Client: The target is a DUF1232 domain-containing protein from Flexivirga.

Target sequence: MGDAIEGIGLARLLASASFRRSREVAAQLAGDAAGLRQLLADVERKVFAVGSLTSSPRGVHVDIAGAMVEAHLEELTEPGLTAERRAVLTSDPRPRVVIAALHYLVTERDVVPDWLPTGHLDDLLVLQWASDVARGDLPLV

Starting nanobody, numbered sequentially: QVQLQESGGGLVQAGGSLRLSCAASGSDFSRDPMGWYRQAPGKQREFVAISDNGPRYYAGSVKGRFTISRDNAKNTVYLQMNSLEPEDTAVYYCNVLKNNVLYWGQGTQVTVSA

Computed backbone of the complex, before any changes:
């Protein structure tokens, strides 16, 4: 269907209470290396449990998001990281939006049950958006 | 027009190593995510590793054993596979995501004997 229809649906998802909770969690996780490692483990478990994520063309965005979080983790755990650099990393909104999207994926809050054919479309749309924002292909706002 | 060609597969004993290559043509892919996926008989295609022009990520089952790397001058992505196990036996596919279109290679067989 057209991009305008997906854009309207995406705007509602991004404004939802569920995604706002994920953004709040992402703000807490942005400086928490152990918490981020657990998030990535939860993502891998979710992908294994839901076969449609692994077989979907949009499912590659889960893997792209994983790469972005891993890069963020590598910076957070770099030997010699200064307090100033750490503060910059943890306040950066681009990693936060990716972390939020992954948290949204692994959360069992879904209004649409995961076992329905469309049960993951909202998660994948959010992930694609977050990936595009973090890569600089779309604006943050 | 976009074409991906994997190479470097083969038969190797457990504990051995292989290096897979994926040559991409038809565009400049230096800014596009490229990855490796695999499919064993009777199983779904699964994620192995991805490189997004710097950021890299690995499936838990291969982390520490496999390394993804890129040579943007050659439009080529590599997968170095060390400490191979029989469970790594699969057809390995490379892909690239460009302009929201996912392109796949034809696959290369990796067989790890006990």
């Amino acid at each position: 269907m057209g991009d305008a229809i997906e854009g309207i649906g995406l705007a509602r998802l991004l404004a939802s209470a569920s995604f706002r909770r994920s953004r709040e969690v992402a703000a807490q996780l942005a400086g928490d290396a152990a918490g981020l490692r657990q998030l990535l483990a939860d993502v891998e478990r979710k992908v294994f449990a839901v076969g449609s994520l692994t077989s979907s063309p949009r499912g590659v965005h889960v893997d792209i998001a994983g790469a972005m979080v891993e890069a963020h983790l590598e910076e957070l755990t770099e030997p010699g990281l200064t307090a100033e650099r750490r503060a910059v990393l943890t306040s950066d909104p681009r990693p936060r939006v990716v972390i939020a999207a992954l948290h949204y994926l692994v959360t069992e809050r879904d209004v649409v049950p995961d076992w329905l054919p469309t049960g993951h479309l909202d998660d994948l749309l959010v992930l694609q958006w977050a990936s595009d924002v973090a890569r600089g292909d779309l604006p943050l706002v | 027009q976009v074409q991906l060609q994997e190479s470097g597969g083969g038969l190797v004993q457990a504990g051995g190593s292989l290096r897979l290559s994926c040559a991409a043509s038809g565009s400049d892919f230096s800014r596009d995510p490229m990855g490796w996926y695999r499919q064993a008989p009777g199983k779904q295609r699964e994620f192995v590793a991805i490189s997004d022009n710097g950021p890299r990520y690995y499936a838990g089952s291969v982390k520490g054993r496999f390394t993804i790397s890129r040579d943007n001058a050659k439009n080529t992505v590599y997968l170095q596979m060390n400490s191979l196990e029989p469970e790594d036996t699969a057809v390995y596919y490379c892909n690239v995501l460009k302009n929201n279109v996912l392109y796949w290679g034809q696959g290369t067989q990796v067989t790890v004997s006990a």

Consultant: Every structure and binding outcome here is predicted, and none is measured.

Client: What does p.Arg56Val, in the binder's CDR2, do?

Consultant: It is predicted to be harmless, with no real gain. Arg56 only grazes the target's Ala67 and Glu70, and valine makes no lasting contact. The binder shifts, bringing its Tyr57 against target Met68 but losing, among other contacts, its Arg31 backbone hydrogen bond to target Arg135. The starting design remains the incumbent, the best so far.

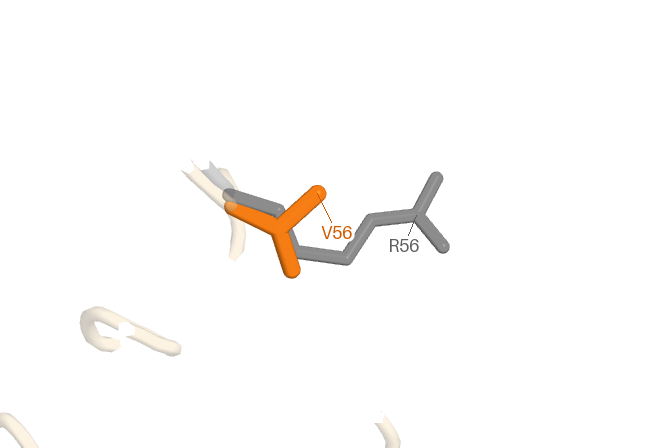
Close-up of p.Arg56Val with the old binder laid onto the new pose, old side chain gray and new orange; target residues, otherwise blue, are too distant to appear. Here and below, any dashes link polar atoms that lie close in one sampled model; the text counts only contacts that most of the models share.

Client: And p.Ile50Lys in CDR2 with p.Asn95Ser in CDR3?

Consultant: The pair is predicted to be very harmful. Binder Ile50 rests against target Asp63 and Ile64, while Asn95 just brushes target Val60. The variant has no reliable placement. Burying a charge beside Ile64 may be costly, though the two mutations cannot be separated.

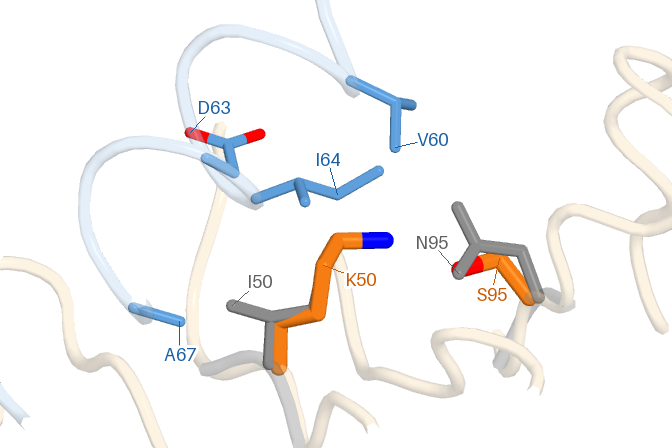
p.Ile50Lys and p.Asn95Ser, laid onto the earlier pose, near target Val60, Asp63 and Ile64.

Client: How about p.Pro33Leu in CDR1 with p.Ile50Val?

Consultant: This step is predicted to be harmful. Leucine keeps proline's contacts with target Ile64 and Arg135, but Val50 loses its hold on target Asp63 and Ile64, and the binder moves. Valine, one carbon shorter, may not reach far enough, although leucine could share the blame.

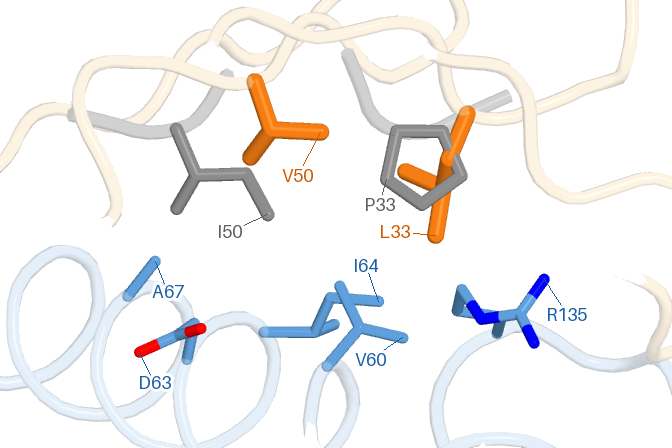
p.Pro33Leu and p.Ile50Val with target Asp63, Ile64 and Arg135.

Client: What if p.Arg56Val is combined with p.Tyr57Arg and, in CDR3, p.Val101Thr?

Consultant: Together they are predicted to be helpful, and all three enter the incumbent. Tyr57, in CDR2, lies along target Asp63, Gly66 and Ala67; arginine covers Gly66, Ala67 and Glu70, placing a positive side chain by an acidic one. Position 56 stays marginal, and 101 has no stable contact before or after. Arg57 is thus a plausible contributor, but this step does not isolate it.

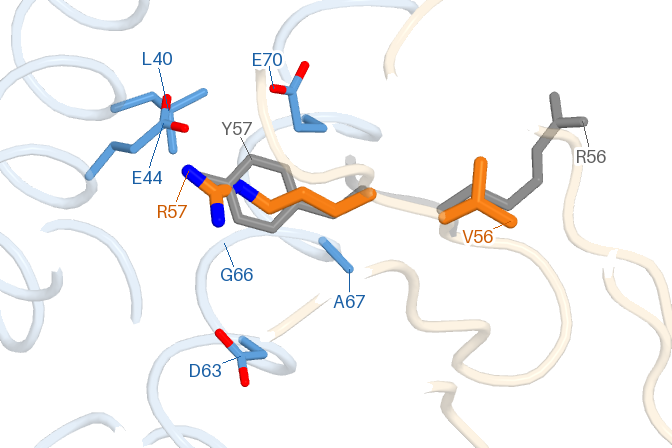
p.Tyr57Arg and p.Arg56Val with target Asp63, Gly66, Ala67 and Glu70.

Client: What about p.Arg57Tyr alongside p.Leu97Tyr in CDR3?

Consultant: That is predicted to be strongly harmful. Tyr97 keeps leucine's contact with target His61, adding a hydrogen bond to it and a contact with Val60. But Tyr57 sits over target Ala67, Met68 and Ala71, away from Glu70. In the shifted pose, binder Ile50 leaves target Asp63, and binder Pro55 leaves both alanines. The new contacts apparently cannot make up for that.

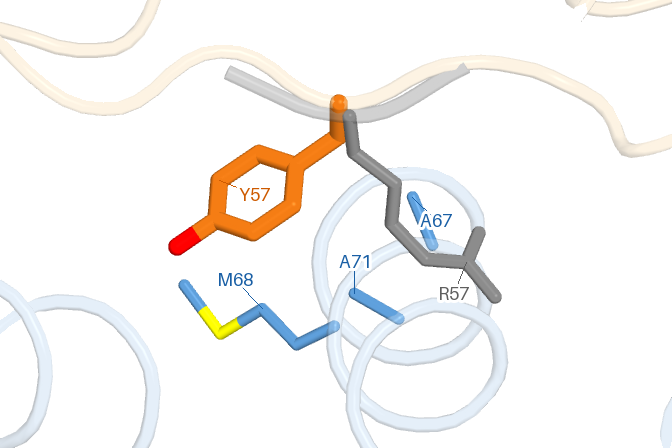
p.Arg57Tyr, with the old binder laid onto the new pose, beside target Ala67, Met68 and Ala71.

Client: And p.Ile50Val with p.Arg57Val?

Consultant: The predicted effect is severely harmful, and no dependable pose emerges. Both CDR2 side chains get shorter, which may strip support from the target helix running from Asp63 to Glu70. Their separate costs are unknown.

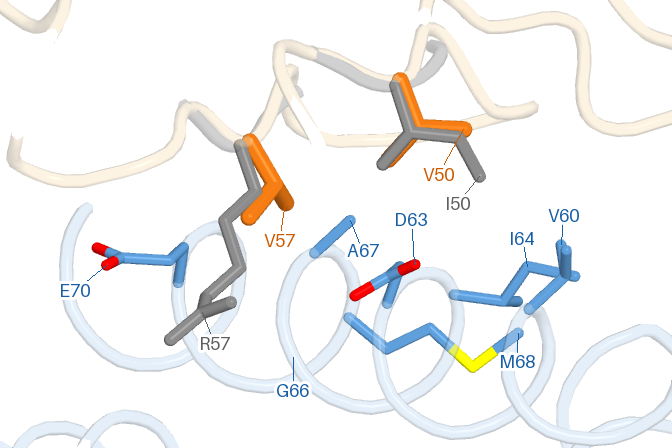
p.Arg57Val and p.Ile50Val, laid onto the earlier pose, near target Asp63, Ile64, Ala67 and Glu70.

Client: What comes of p.Asp52Ser in CDR2 with p.Asn100Val and p.Leu102Ser in CDR3?

Consultant: The trio is predicted to be very harmful. In the incumbent, Asp52 forms a salt bridge with target Arg135, Asn100 hydrogen-bonds to target Gln128, and Leu102 leans on target Pro57 and Val60. Each replacement removes the chemistry behind one of these interactions. With no credible complex to inspect, which loss matters is unclear.

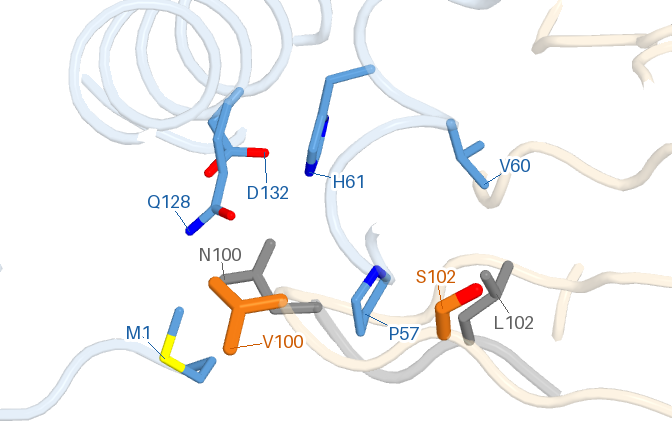
p.Asn100Val and p.Leu102Ser with target Pro57, Val60 and Gln128.

Client: How do p.Arg57Gln, p.Ala59Gly and p.Leu102Phe fare?

Consultant: They are predicted to be highly harmful, leaving the docking uncertain. Glutamine removes the charge near target Glu70, glycine may loosen CDR2 where alanine skims target Glu44, and phenylalanine adds bulk by target Pro57 and Val60. Any of these could contribute.

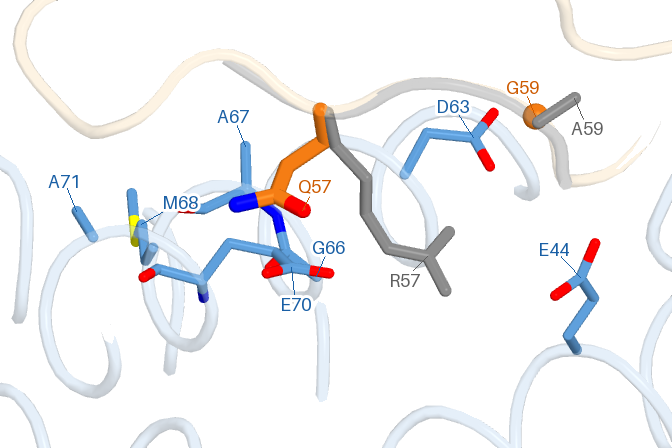
p.Arg57Gln and p.Ala59Gly, laid onto the earlier pose, near target Glu44, Ala67 and Glu70.

Client: What of p.Asp32Asn and p.Pro33Asn in CDR1, with p.Arg57Tyr?

Consultant: This combination is predicted to be very harmful. Position 32 loses its faint contact with target Arg135. Asn33 merely grazes target Ile64, whereas proline nestles against both Ile64 and Arg135. Tyr57 lies on target Ala67 and Met68, and the displaced binder loses its Arg31 backbone hydrogen bond and some Ile50 and Pro55 contacts. The damage seems spread across both loops.

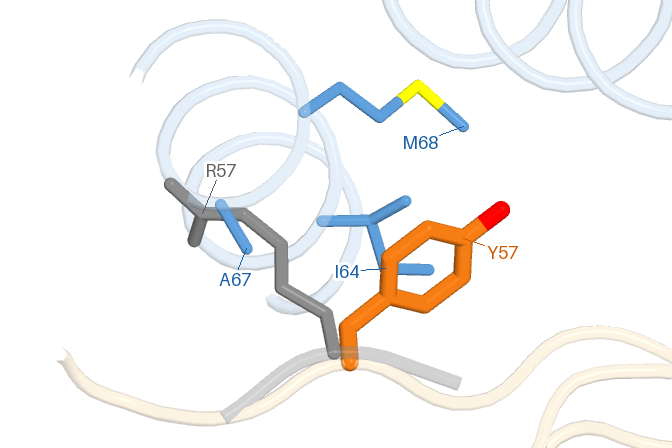
p.Arg57Tyr, with the old binder laid onto the new pose, beside target Ile64, Ala67 and Met68.

Client: And p.Asp52Tyr by itself?

Consultant: It is predicted to be harmless, about level with the incumbent, which stays. The salt bridge to target Arg135 gives way to ring contacts with Met68 and Arg135. Binder Arg57 gains a salt bridge to target Glu70, while binder Arg31 loses its backbone hydrogen bond. The trade suggests that position 52 need not be charged.

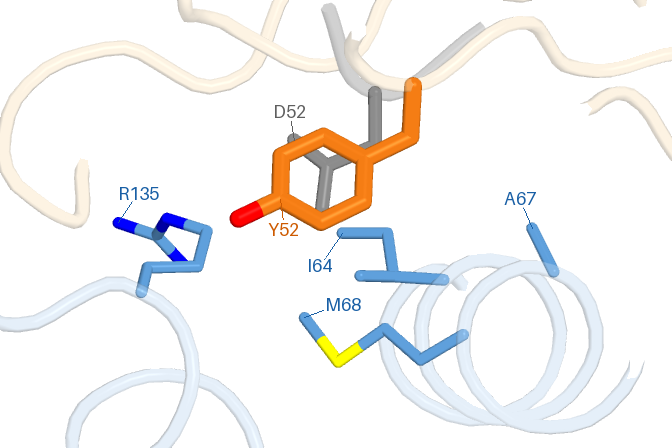
p.Asp52Tyr with target Ile64, Met68 and Arg135.

Client: What does p.Ile50His do alone?

Consultant: This single mutation is predicted to be severely harmful. Histidine still meets target Ile64 but loses Asp63. A flat, polar ring probably fills this space less well than branched, nonpolar isoleucine. Here the cost can be assigned to position 50 itself.

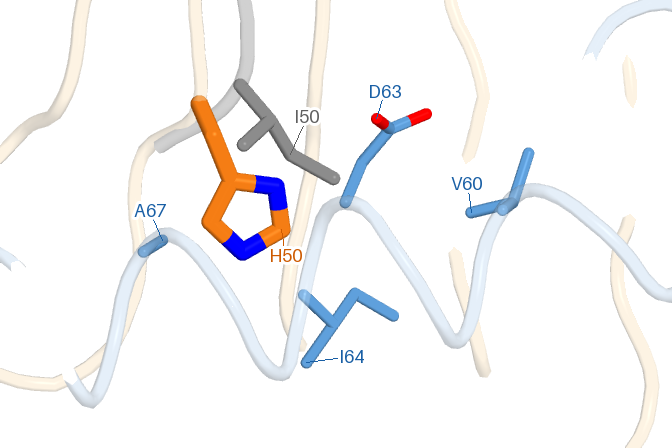
p.Ile50His with target Val60, Asp63, Ile64 and Ala67.

Client: And p.Leu102Phe alone?

Consultant: It is predicted to be harmful. Phenylalanine keeps leucine's contacts with target Pro57 and Val60 and adds Arg58 and His61, while binder Trp104 reaches target Val60. The contacts do not explain the decline, a reminder that touching more need not mean fitting better.

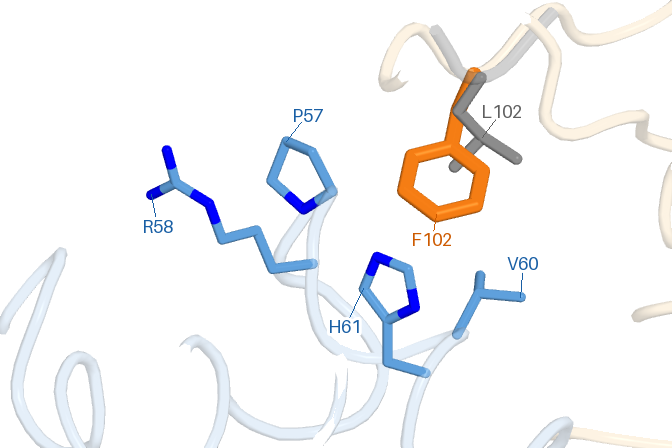
p.Leu102Phe with target Pro57, Arg58, Val60 and His61.

Client: What happens with p.Asp52Val?

Consultant: This mutation is predicted to be helpful and joins the incumbent. Valine gives up the salt bridge but settles against target Ile64 and Arg135, though binder Asn100 loses its hydrogen bond to target Gln128. A compact nonpolar group probably suits Ile64 and the hydrocarbon stem of Arg135, and it is cheaper to bury than a charge. Tyrosine, which only breaks even here, does not engage Ile64.

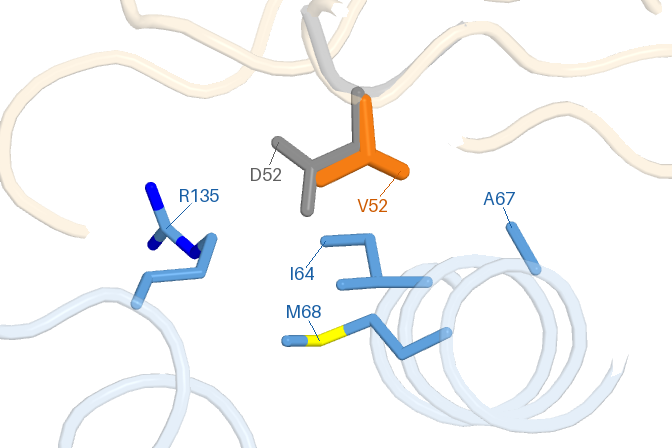
p.Asp52Val with target Ile64, Met68 and Arg135.

Client: How about p.Val56Ala?

Consultant: The change is predicted to be harmful. Either residue only skims target Ala67 and Glu70, but with alanine, binder Ile50 loses contact with target Ile64. The effect may be indirect: a larger side chain at 56, whether valine or the original arginine, might help CDR2 hold its shape.

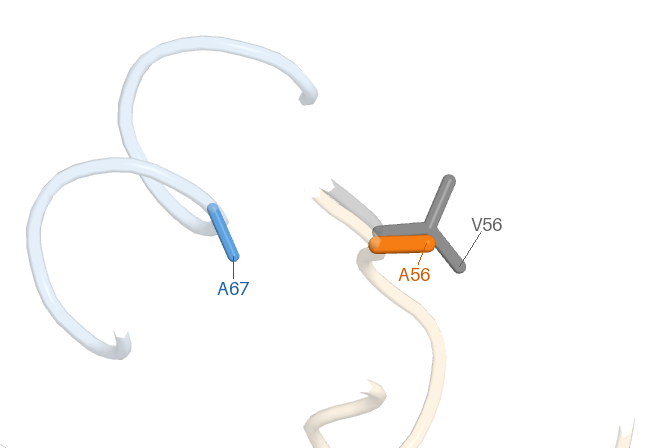
p.Val56Ala beside target Ala67.

Client: And p.Pro33Leu with p.Ile50Tyr?

Consultant: That step is predicted to be very harmful, with no trustworthy binding arrangement. Both original residues press against target Ile64, and enlarging them together may overcrowd it. Tyrosine is suspect given the histidine result, but leucine is not cleared.

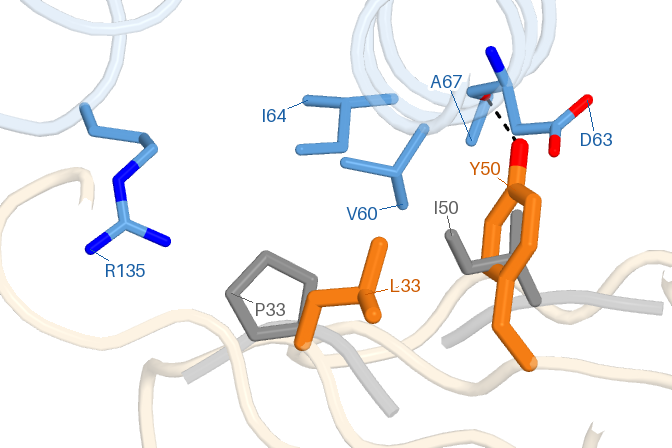
p.Ile50Tyr and p.Pro33Leu with target Asp63, Ile64 and Arg135.

Client: What about p.Pro33Glu?

Consultant: It is predicted to be harmful. Glutamate might seem a natural partner for target Arg135, yet it loses proline's contact there and lies against the nonpolar Val60 and Ile64, probably a poor setting for a charge. Binder Tyr37 also stops leaning on target Asp63. Gains elsewhere, including the restored hydrogen bond from binder Asn100 to target Gln128, do not compensate.

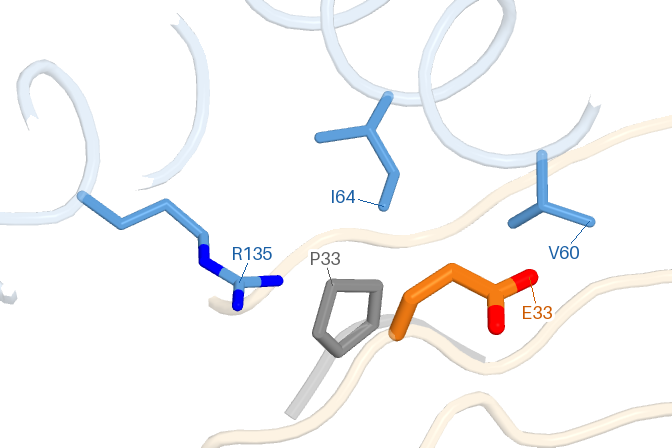
p.Pro33Glu with target Val60, Ile64 and Arg135.

Client: What do p.Ile50Glu and p.Pro55Val do?

Consultant: They are predicted to be strongly harmful, and the complex cannot be placed with confidence. Glutamate would put a negative charge next to target Asp63. Valine replaces the rigid CDR2 proline that covers target Ala67 and Ala71. Repulsion and a change in loop shape are both possible causes.

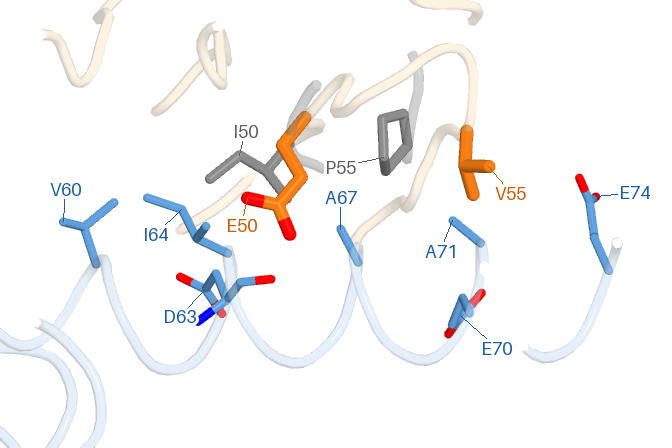
p.Ile50Glu and p.Pro55Val with target Asp63, Ile64, Ala67 and Ala71.

Client: And p.Leu97Trp with p.Lys98Arg, both in CDR3?

Consultant: The pair is predicted to be helpful, and both are kept. In the incumbent, Leu97 touches target Val60; tryptophan's broad ring spans Val60, His61 and Gln128, and binder Asn100 regains its hydrogen bond to target Gln128. Neither residue at 98 holds a contact, so tryptophan looks the likelier cause, although it is not tested alone.

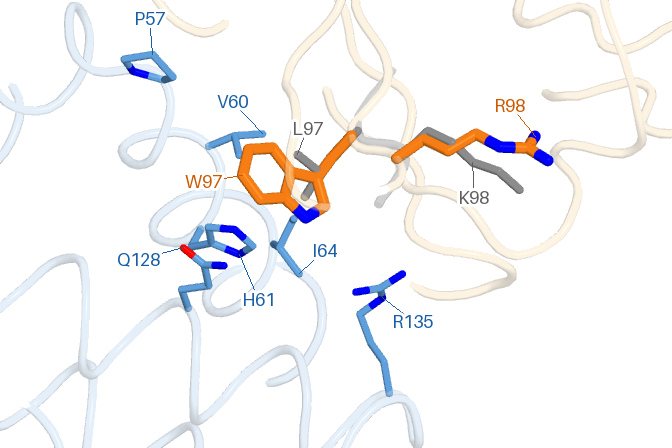
p.Leu97Trp and p.Lys98Arg with target Val60, His61 and Gln128.

Client: Which design is best overall?

Consultant: This latest incumbent, carrying p.Asp52Val, p.Arg56Val, p.Tyr57Arg, p.Leu97Trp, p.Lys98Arg and p.Val101Thr. It is predicted to be far better than the start, with a confidently modelled interface.

Final sequence: QVQLQESGGGLVQAGGSLRLSCAASGSDFSRDPMGWYRQAPGKQREFVAISVNGPVRYAGSVKGRFTISRDNAKNTVYLQMNSLEPEDTAVYYCNVWRNNTLYWGQGTQVTVSA

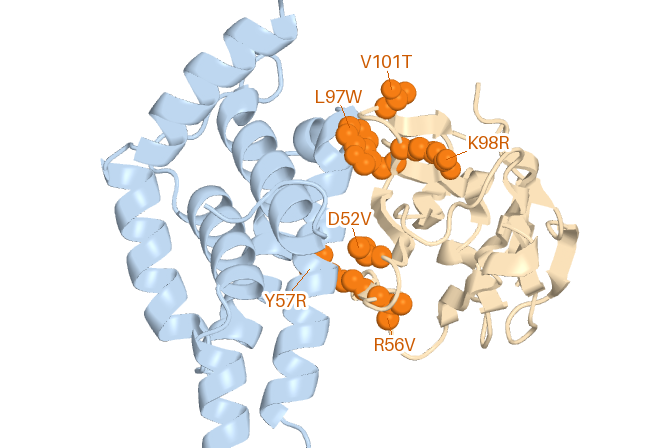
The whole final complex, with the target pale blue, the binder pale orange and side chains that differ from the start as orange spheres.

Client: So what does this target want from a binder?

Consultant: The predictions favor close, mostly nonpolar packing around target Ile64, supplied by binder Pro33, Ile50 and Val52, with Pro33 and Val52 also meeting target Arg135. Ile50 looks especially sensitive, since every variant replacing it fares worse, though only histidine is tested alone.

Along the same helix, they favor binder Pro55 over target Ala67 and Ala71, a long positive side chain at 57 by target Glu70, and valine over alanine at 56. In CDR3, the preferred design has a broad aromatic at 97 across target Val60, His61 and Gln128, and leucine at 102 against target Pro57 and Val60.

Polar contacts complete the modelled interface: binder Arg31 with target Arg135 and Asp137, and binder Asn100 with target Gln128. The framework contributes too, through Tyr37 and Phe47 at target Asp63 and the Gly60 backbone at target Glu44.

The predictions disfavor charged or polar replacements at binder positions 33 and 50, a ring at 50, and extra bulk at 102. Around target Ile64, a snug fit appears to be worth more than a salt bridge.